# Side-chain swaps in a minibinder against Lipoprotein

The target was Lipoprotein, possibly a single domain of it: MKTRLLSTAIAAATLLALPATAACYADYKAKQDNPLKLHYGVIELPDVACGSAQDAAPEVSRRIAADGWTLLNVLGVFDDAGLDERKASAGPYFLRY

The starting minibinder was: GWKDKKETVNLILKLFKELKKENVEIQPSLVELFKRKGPRVSYFAIYEVVEHFGDRIEEFGKKKGDKKILNLLKKAKKVYKKLQ

Co-folded model of the target and the binder:
Amino acid sequence: MKTRLLSTAIAAATLLALPATAACYADYKAKQDNPLKLHYGVIELPDVACGSAQDAAPEVSRRIAADGWTLLNVLGVFDDAGLDERKASAGPYFLRY
Amino acid sequence: GWKDKKETVNLILKLFKELKKENVEIQPSLVELFKRKGPRVSYFAIYEVVEHFGDRIEEFGKKKGDKKILNLLKKAKKVYKKLQ
Repeated sequence: MKTRLLSTAIAAATLLALPATAACYADYKAKQDNPLKLHYGVIELPDVACGSAQDAAPEVSRRIAADGWTLLNVLGVFDDAGLDERKASAGPYFLRY
Repeated sequence: GWKDKKETVNLILKLFKELKKENVEIQPSLVELFKRKGPRVSYFAIYEVVEHFGDRIEEFGKKKGDKKILNLLKKAKKVYKKLQ
């Protein structure tokens, strides 16, 4: 009886721990005016902003505004597997904000 | 194929030159990537220019009445669609 409870508890704890290690990112495009400046960036998100590009947009907009950037739109949300293909294009805006 | 990718990249490089003349700054690291790699840039980089920046470049070209920018963008989009 007690060994079944211990096995179940270990399995449940393991399942709860694994999702917490997955990071969430968004890629986005932004502008400044006068002159027109455009950039593509990648930004890490808290879990609460990770549901969709729409959910991410307020978080991204707030963080890039400190450098005078206006968010055009979030392109998508993704995990660690999406970082490598985006790194070269994002350049200095890869995980900058 | 490769011929279409090469043509698309060449059009994008010409577009970058015309935009620079108009004081439009496309992300400098992306411009340098295209200059360094030429046709070896990833399709992702081409997609970023044509799809993600294309509507803002078009809006700028229309507002300025800059037919050269608009024509280069239109040609790049047309050849880019062949890469799909």

Nothing here was measured, so every structure and every effect on binding is a computed prediction.

## E25T

The mutant containing E25T was predicted to bind more loosely than the starting design. Binder Glu25 sat in a loop, where its backbone hydrogen-bonded to the backbones of target Leu36 and Leu38 and it rested against target Lys37. Threonine branches close to the backbone and may have suited that arrangement less well, but the mutant could not be placed reliably on the target. The starting sequence remained the working design.

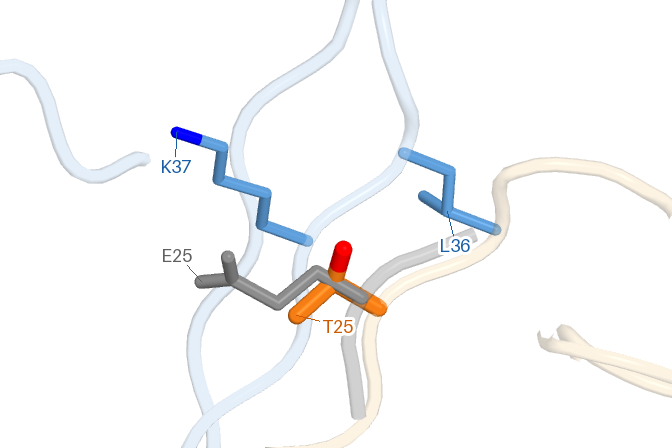
E25T beside target Leu36 and Lys37, with the old side chain in gray, the new one in orange and target residues in blue. Here and below, any dashes link polar atoms that lie close in one sampled model; the text goes by what most predictions agree on, which may be fewer bonds.

## E25Y

With E25Y, binding was expected to be far poorer. This swap put a bulky aromatic ring at the same loop position, and again the modelled complex was too uncertain to supply new contacts. Both tyrosine and threonine removed a negative charge near target Lys37, which may have been part of the cost. Glu25 stayed.

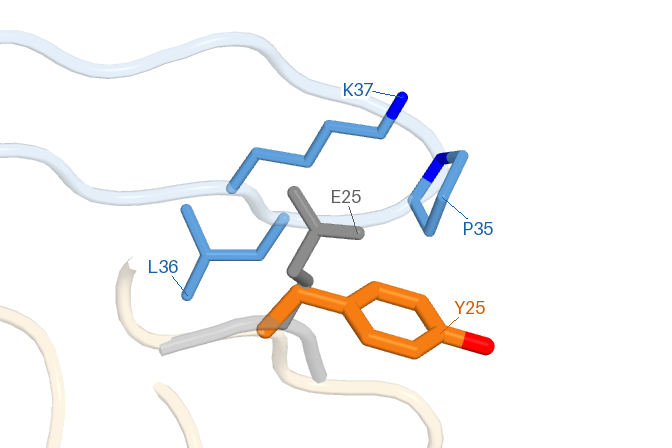
E25Y with target Pro35, Leu36 and Lys37.

## I26L

The I26L mutant was predicted to engage the target far less strongly than the working design did. Binder Ile26, next along the loop, lay against target Leu38. Leucine is similarly hydrophobic and the same size, so the result suggested that side-chain shape mattered here. With no trustworthy placement of the mutant, that remained an inference, and the swap was dropped.

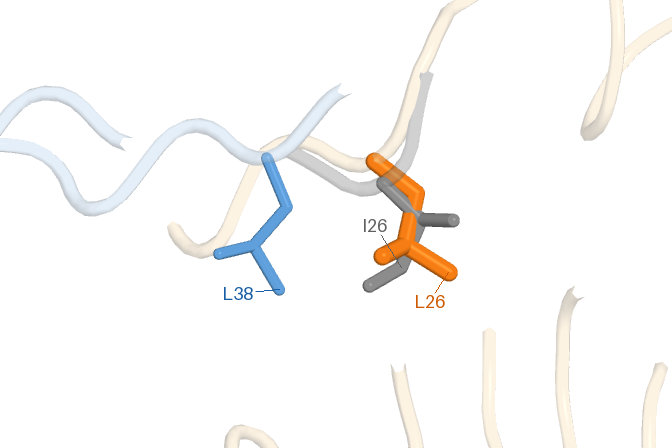
I26L next to target Leu38.

## V24Y

The sequence carrying V24Y was computed to bind far more loosely. Binder Val24 made a hydrophobic contact with target Leu36, just ahead of the loop's backbone hydrogen bonds. A tyrosine ring may have been too large to fit without disturbing them, although its position could not be established. The working design kept valine.

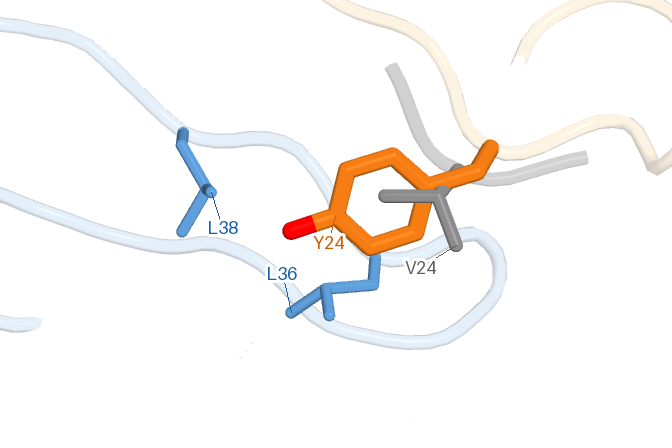
V24Y with target Leu36 and Leu38.

## V24R

Making V24R gave far poorer predicted binding. Arginine offered target Leu36 a long, charged neighbour in place of a compact, nonpolar one, and no dependable bound arrangement emerged. Taken with the tyrosine result, this suggested that binder position 24 suited a small hydrophobic residue, so Val24 stayed.

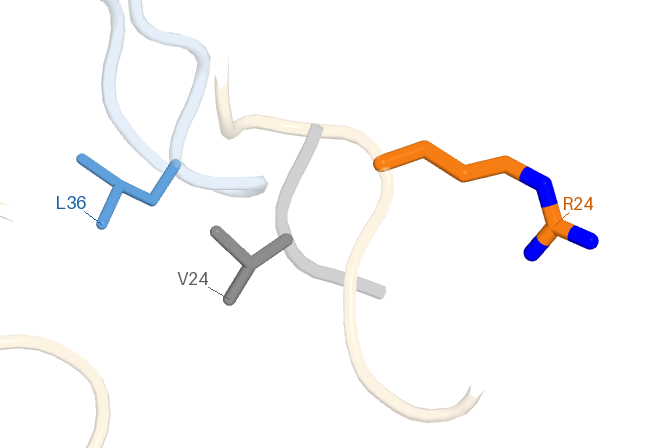
V24R laid onto the earlier design's pose, beside target Leu36.

## H52V

The H52V mutant was modelled as engaging the target far more strongly than the working design. His52, in the binder's third helix, made a backbone hydrogen bond to target Lys29 and touched target Leu75. Valine preserved these contacts and also settled against Lys29. A turn away, binder Glu48 gained packing and a hydrogen bond with target Ser89.

A compact nonpolar side chain plausibly fitted the leucine and the hydrocarbon stem of the lysine better than a polar ring had. H52V was carried into the working design.

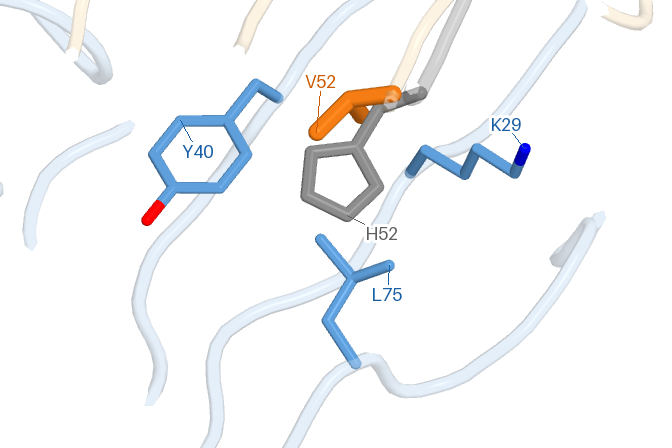
H52V among target Lys29, Tyr40 and Leu75.

## Q27N

The mutant containing Q27N was predicted to bind far more loosely than the new working design. Binder Gln27 paired its loop backbone with that of target Leu38, lay against target His39 and Tyr93, and hydrogen-bonded to the backbones of target Tyr40, Ser89 and Ala90.

Asparagine kept those hydrogen bonds and the His39 contact, but leaned on Tyr40 instead of Tyr93. Binder Ser29 also lost touch with target Pro92. An amide on a shorter stem may have reached the same partners only at the expense of the surrounding fit. Gln27 was retained.

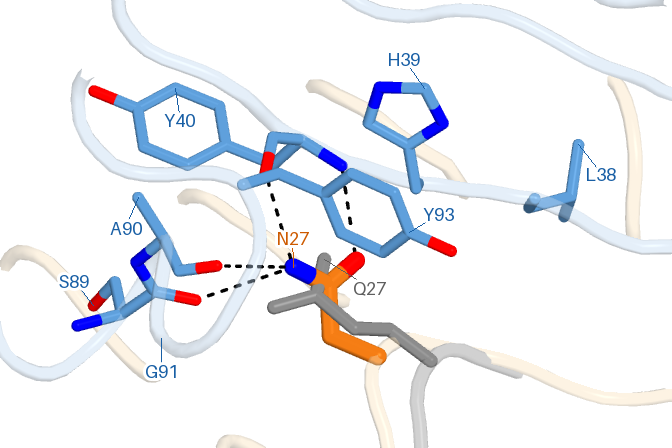
Q27N with target Leu38, His39, Tyr40, Ser89, Ala90, Gly91 and Tyr93.

## F53L

With F53L, binding was expected to be poorer. The ring of Phe53, in the binder's third helix, covered target Leu38, His39 and Tyr40, whereas leucine only grazed target Lys29, Leu38 and His39. Binder Arg56 picked up a contact with target Leu36, but that apparently did not make up for the lost aromatic packing. The swap was not kept.

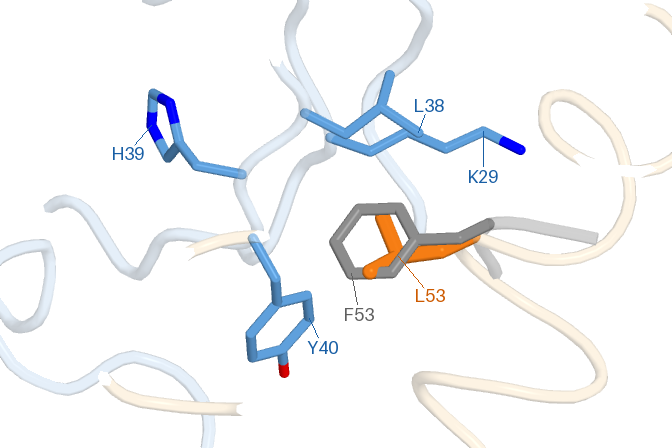
F53L with target Lys29, Leu38, His39 and Tyr40.

## R56E

The R56E mutant was predicted to engage the target more strongly than the working design did. Binder Arg56, also in the third helix, rested on target Leu38 and Leu72. Glutamate maintained that packing and added contact with target Lys29, including a salt bridge, while binder Asp55 gave up its own salt bridge to that lysine.

Since the bridge changed hands, the benefit may have come from the closer packing or from removing a positive charge near the lysine. R56E joined H52V in the working design.

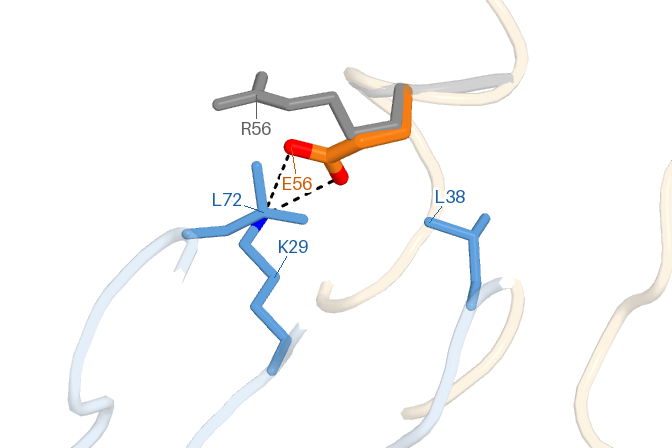
R56E with target Lys29, Leu38 and Leu72.

## F53L alongside Glu56

The sequence containing F53L, now with Glu56 present, was computed to bind about as tightly as the working design. Leucine again traded the ring's packing for glancing contacts with target Lys29, Leu38 and His39. This time binder Asp55 regained its salt bridge to Lys29, which may have offset the loss. The cost of the swap thus seemed to depend on its neighbours. With no gain, Phe53 stayed.

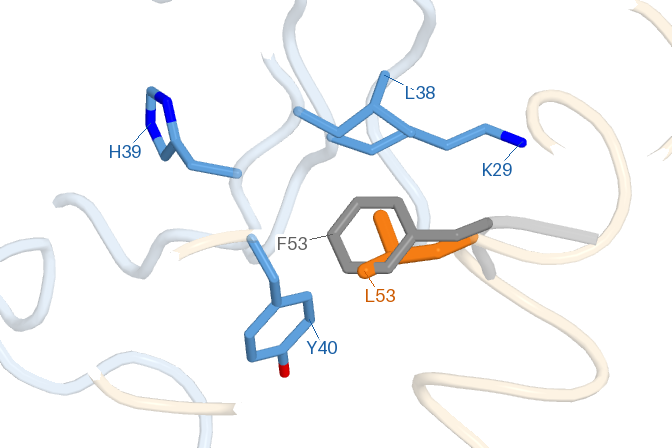
F53L in the Glu56 background, with target Lys29, Leu38, His39 and Tyr40.

## F44Y

Making F44Y led to poorer predicted binding. Phe44, in the binder's third helix, nestled against target Tyr40, Arg86 and Ser89. Tyrosine formed hydrogen bonds with target Asp27, Tyr40 and Arg86 and still packed against Tyr40 and Arg86, but lost the Ser89 contact.

A hydroxyl must shed water to enter an interface, and the new bonds may not have repaid that cost. The working design kept Phe44.

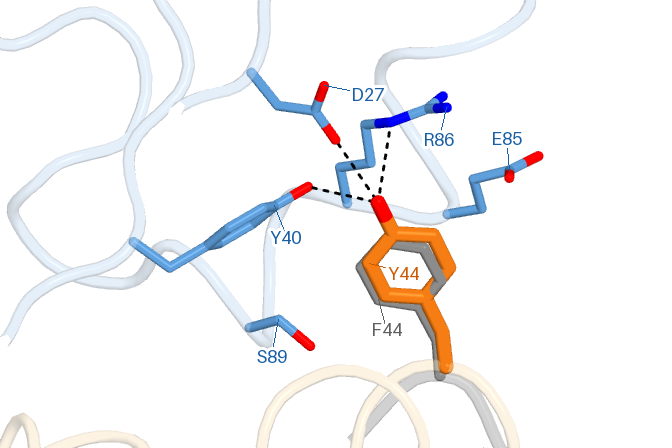
F44Y with target Asp27, Tyr40, Glu85, Arg86 and Ser89.

## F53Q

The F53Q mutant was modelled as holding the target far less strongly than the working design. Glutamine still touched target Leu38 but lost the ring's contacts with target His39 and Tyr40. Binder Glu56 also lost its packing and salt bridge with target Lys29. Since leucine had been tolerated in this background, position 53 appeared to need hydrophobic bulk more than it needed a ring as such. The swap was discarded.

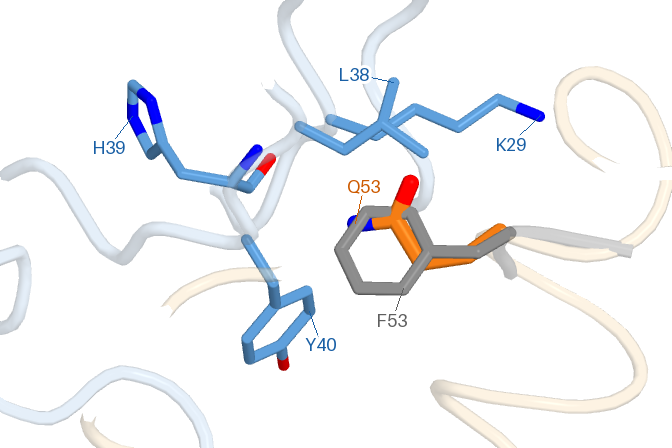
F53Q with target Lys29, Leu38, His39 and Tyr40.

## E25D

The sequence carrying E25D was predicted to bind far more loosely. Aspartate kept the negative charge, the backbone hydrogen bonds to target Leu36 and Leu38, and the contact with target Lys37, so the contacts did not explain the drop. With threonine and tyrosine also disfavoured, glutamate's length or backbone preferences may have mattered to the binder loop. Glu25 remained.

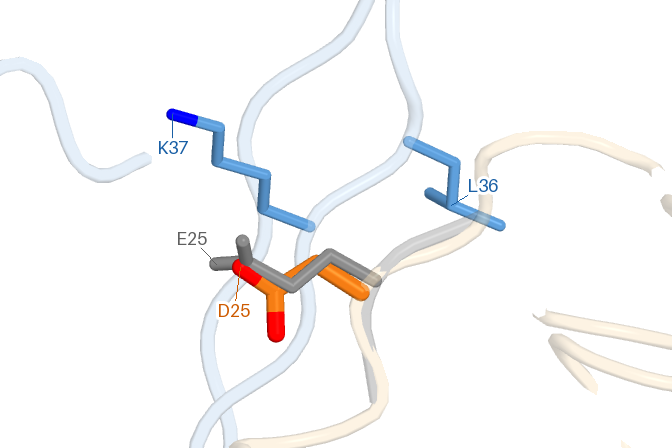
E25D beside target Leu36 and Lys37.

## I26K

With I26K, binding was expected to be far poorer. A flexible, charged side chain replaced the binder isoleucine that had touched target Leu38, and the mutant's placement was too uncertain to interpret. Lost hydrophobicity could not account for the earlier leucine result, so a shared explanation might be that isoleucine's branching helped shape the loop. Ile26 was kept.

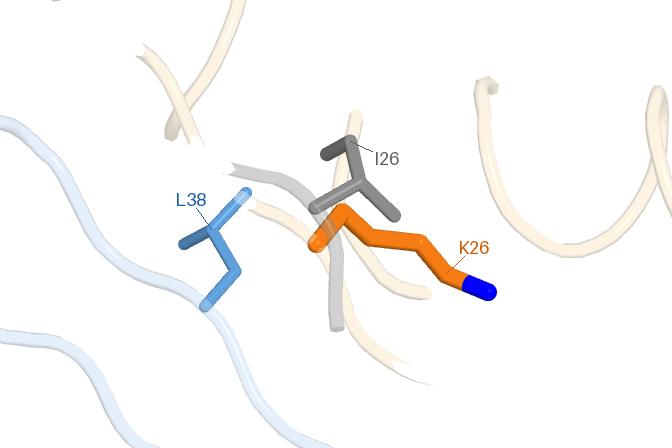
I26K next to target Leu38.

## N23M

The N23M mutant was predicted to engage the target less strongly than the working design did. Binder Asn23 only brushed target Pro35 and Leu36, and methionine did the same, leaving no explanation in the contacts. Asparagine often supports turns, so the cost may have arisen within the binder's own loop. Asn23 stayed.

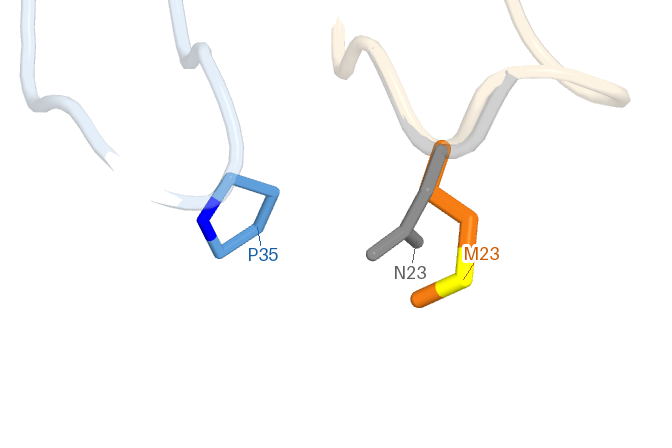
N23M near target Pro35.

## E48V

The mutant containing E48V was computed to bind far more tightly. Glu48, in the binder's third helix, had touched target Tyr40 and Ser89 and hydrogen-bonded to the serine. Valine kept only the Tyr40 contact. Elsewhere, binder Leu30 came against target Ser89 and binder Phe44 reached target Glu85, while binder Ile26 lost contact with target Leu38.

Replacing a partly buried charge with a small hydrophobic group beside the tyrosine ring may have been worth more than the lost hydrogen bond, and may have let neighbouring residues settle closer. E48V was carried forward.

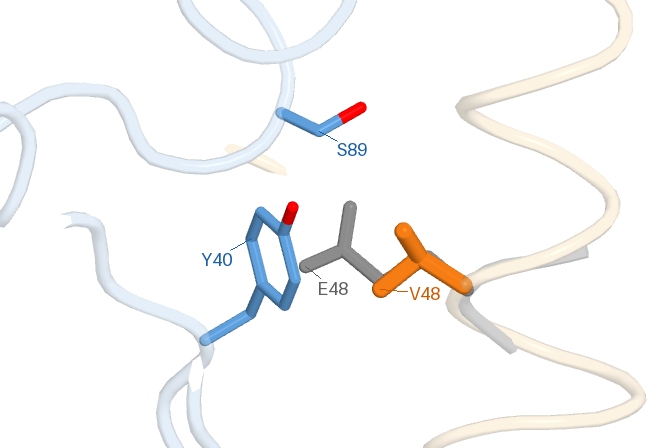
E48V with target Tyr40 and Ser89.

## E48V, H52V and R56E together

The best design overall carried E48V, H52V and R56E. It was predicted to bind far better than the start, and its interface was modelled with confidence.

Its sequence was: GWKDKKETVNLILKLFKELKKENVEIQPSLVELFKRKGPRVSYFAIYVVVEVFGDEIEEFGKKKGDKKILNLLKKAKKVYKKLQ

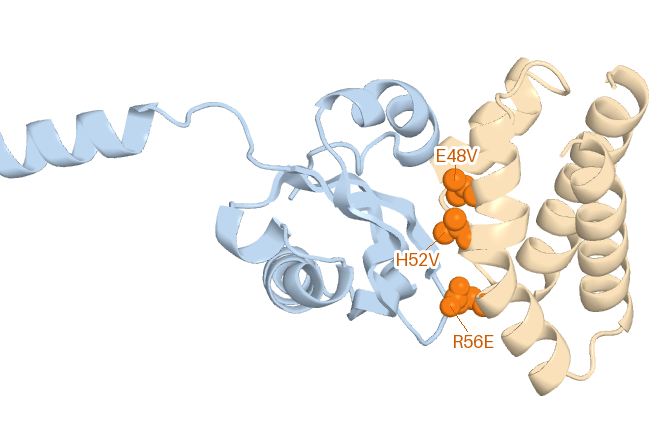
The whole final complex, with the target in pale blue, the binder in pale orange and the side chains changed by E48V, H52V and R56E as orange spheres.

## What the predictions favoured for this target

The predictions favoured a binder loop paired backbone to backbone with target Leu36 and Leu38. That loop did best with a compact Val24, a full-length Glu25, a branched Ile26 and a Gln27 able to touch target Tyr93 while hydrogen-bonding to the target backbone. Ile26 no longer packed against the target in the final complex and was not retested there. Even conservative swaps in this loop were costly, and the peripheral Asn23 was preferred to methionine.

Along the binder's third helix, the predictions favoured nonpolar side chains: phenylalanine at 44 and valine at 48 against target Tyr40, valine at 52 against target Lys29 and Leu75, and phenylalanine at 53 over target Leu38, His39 and Tyr40. Leucine matched phenylalanine at 53 only once Glu56 was present. Acidic residues suited the area around target Lys29, which formed salt bridges with binder Asp55 and Glu56 in the final complex.

On the same predicted evidence, the things to avoid in the binder were large residues at 24, shorter side chains at 25 and 27, leucine or lysine at 26, polar groups at 44, 48, 52 and 53, and a positive charge at 56. Extra hydrogen bonds alone were a poor guide, since F44Y added them and lost predicted affinity, while E48V gave one up and gained it.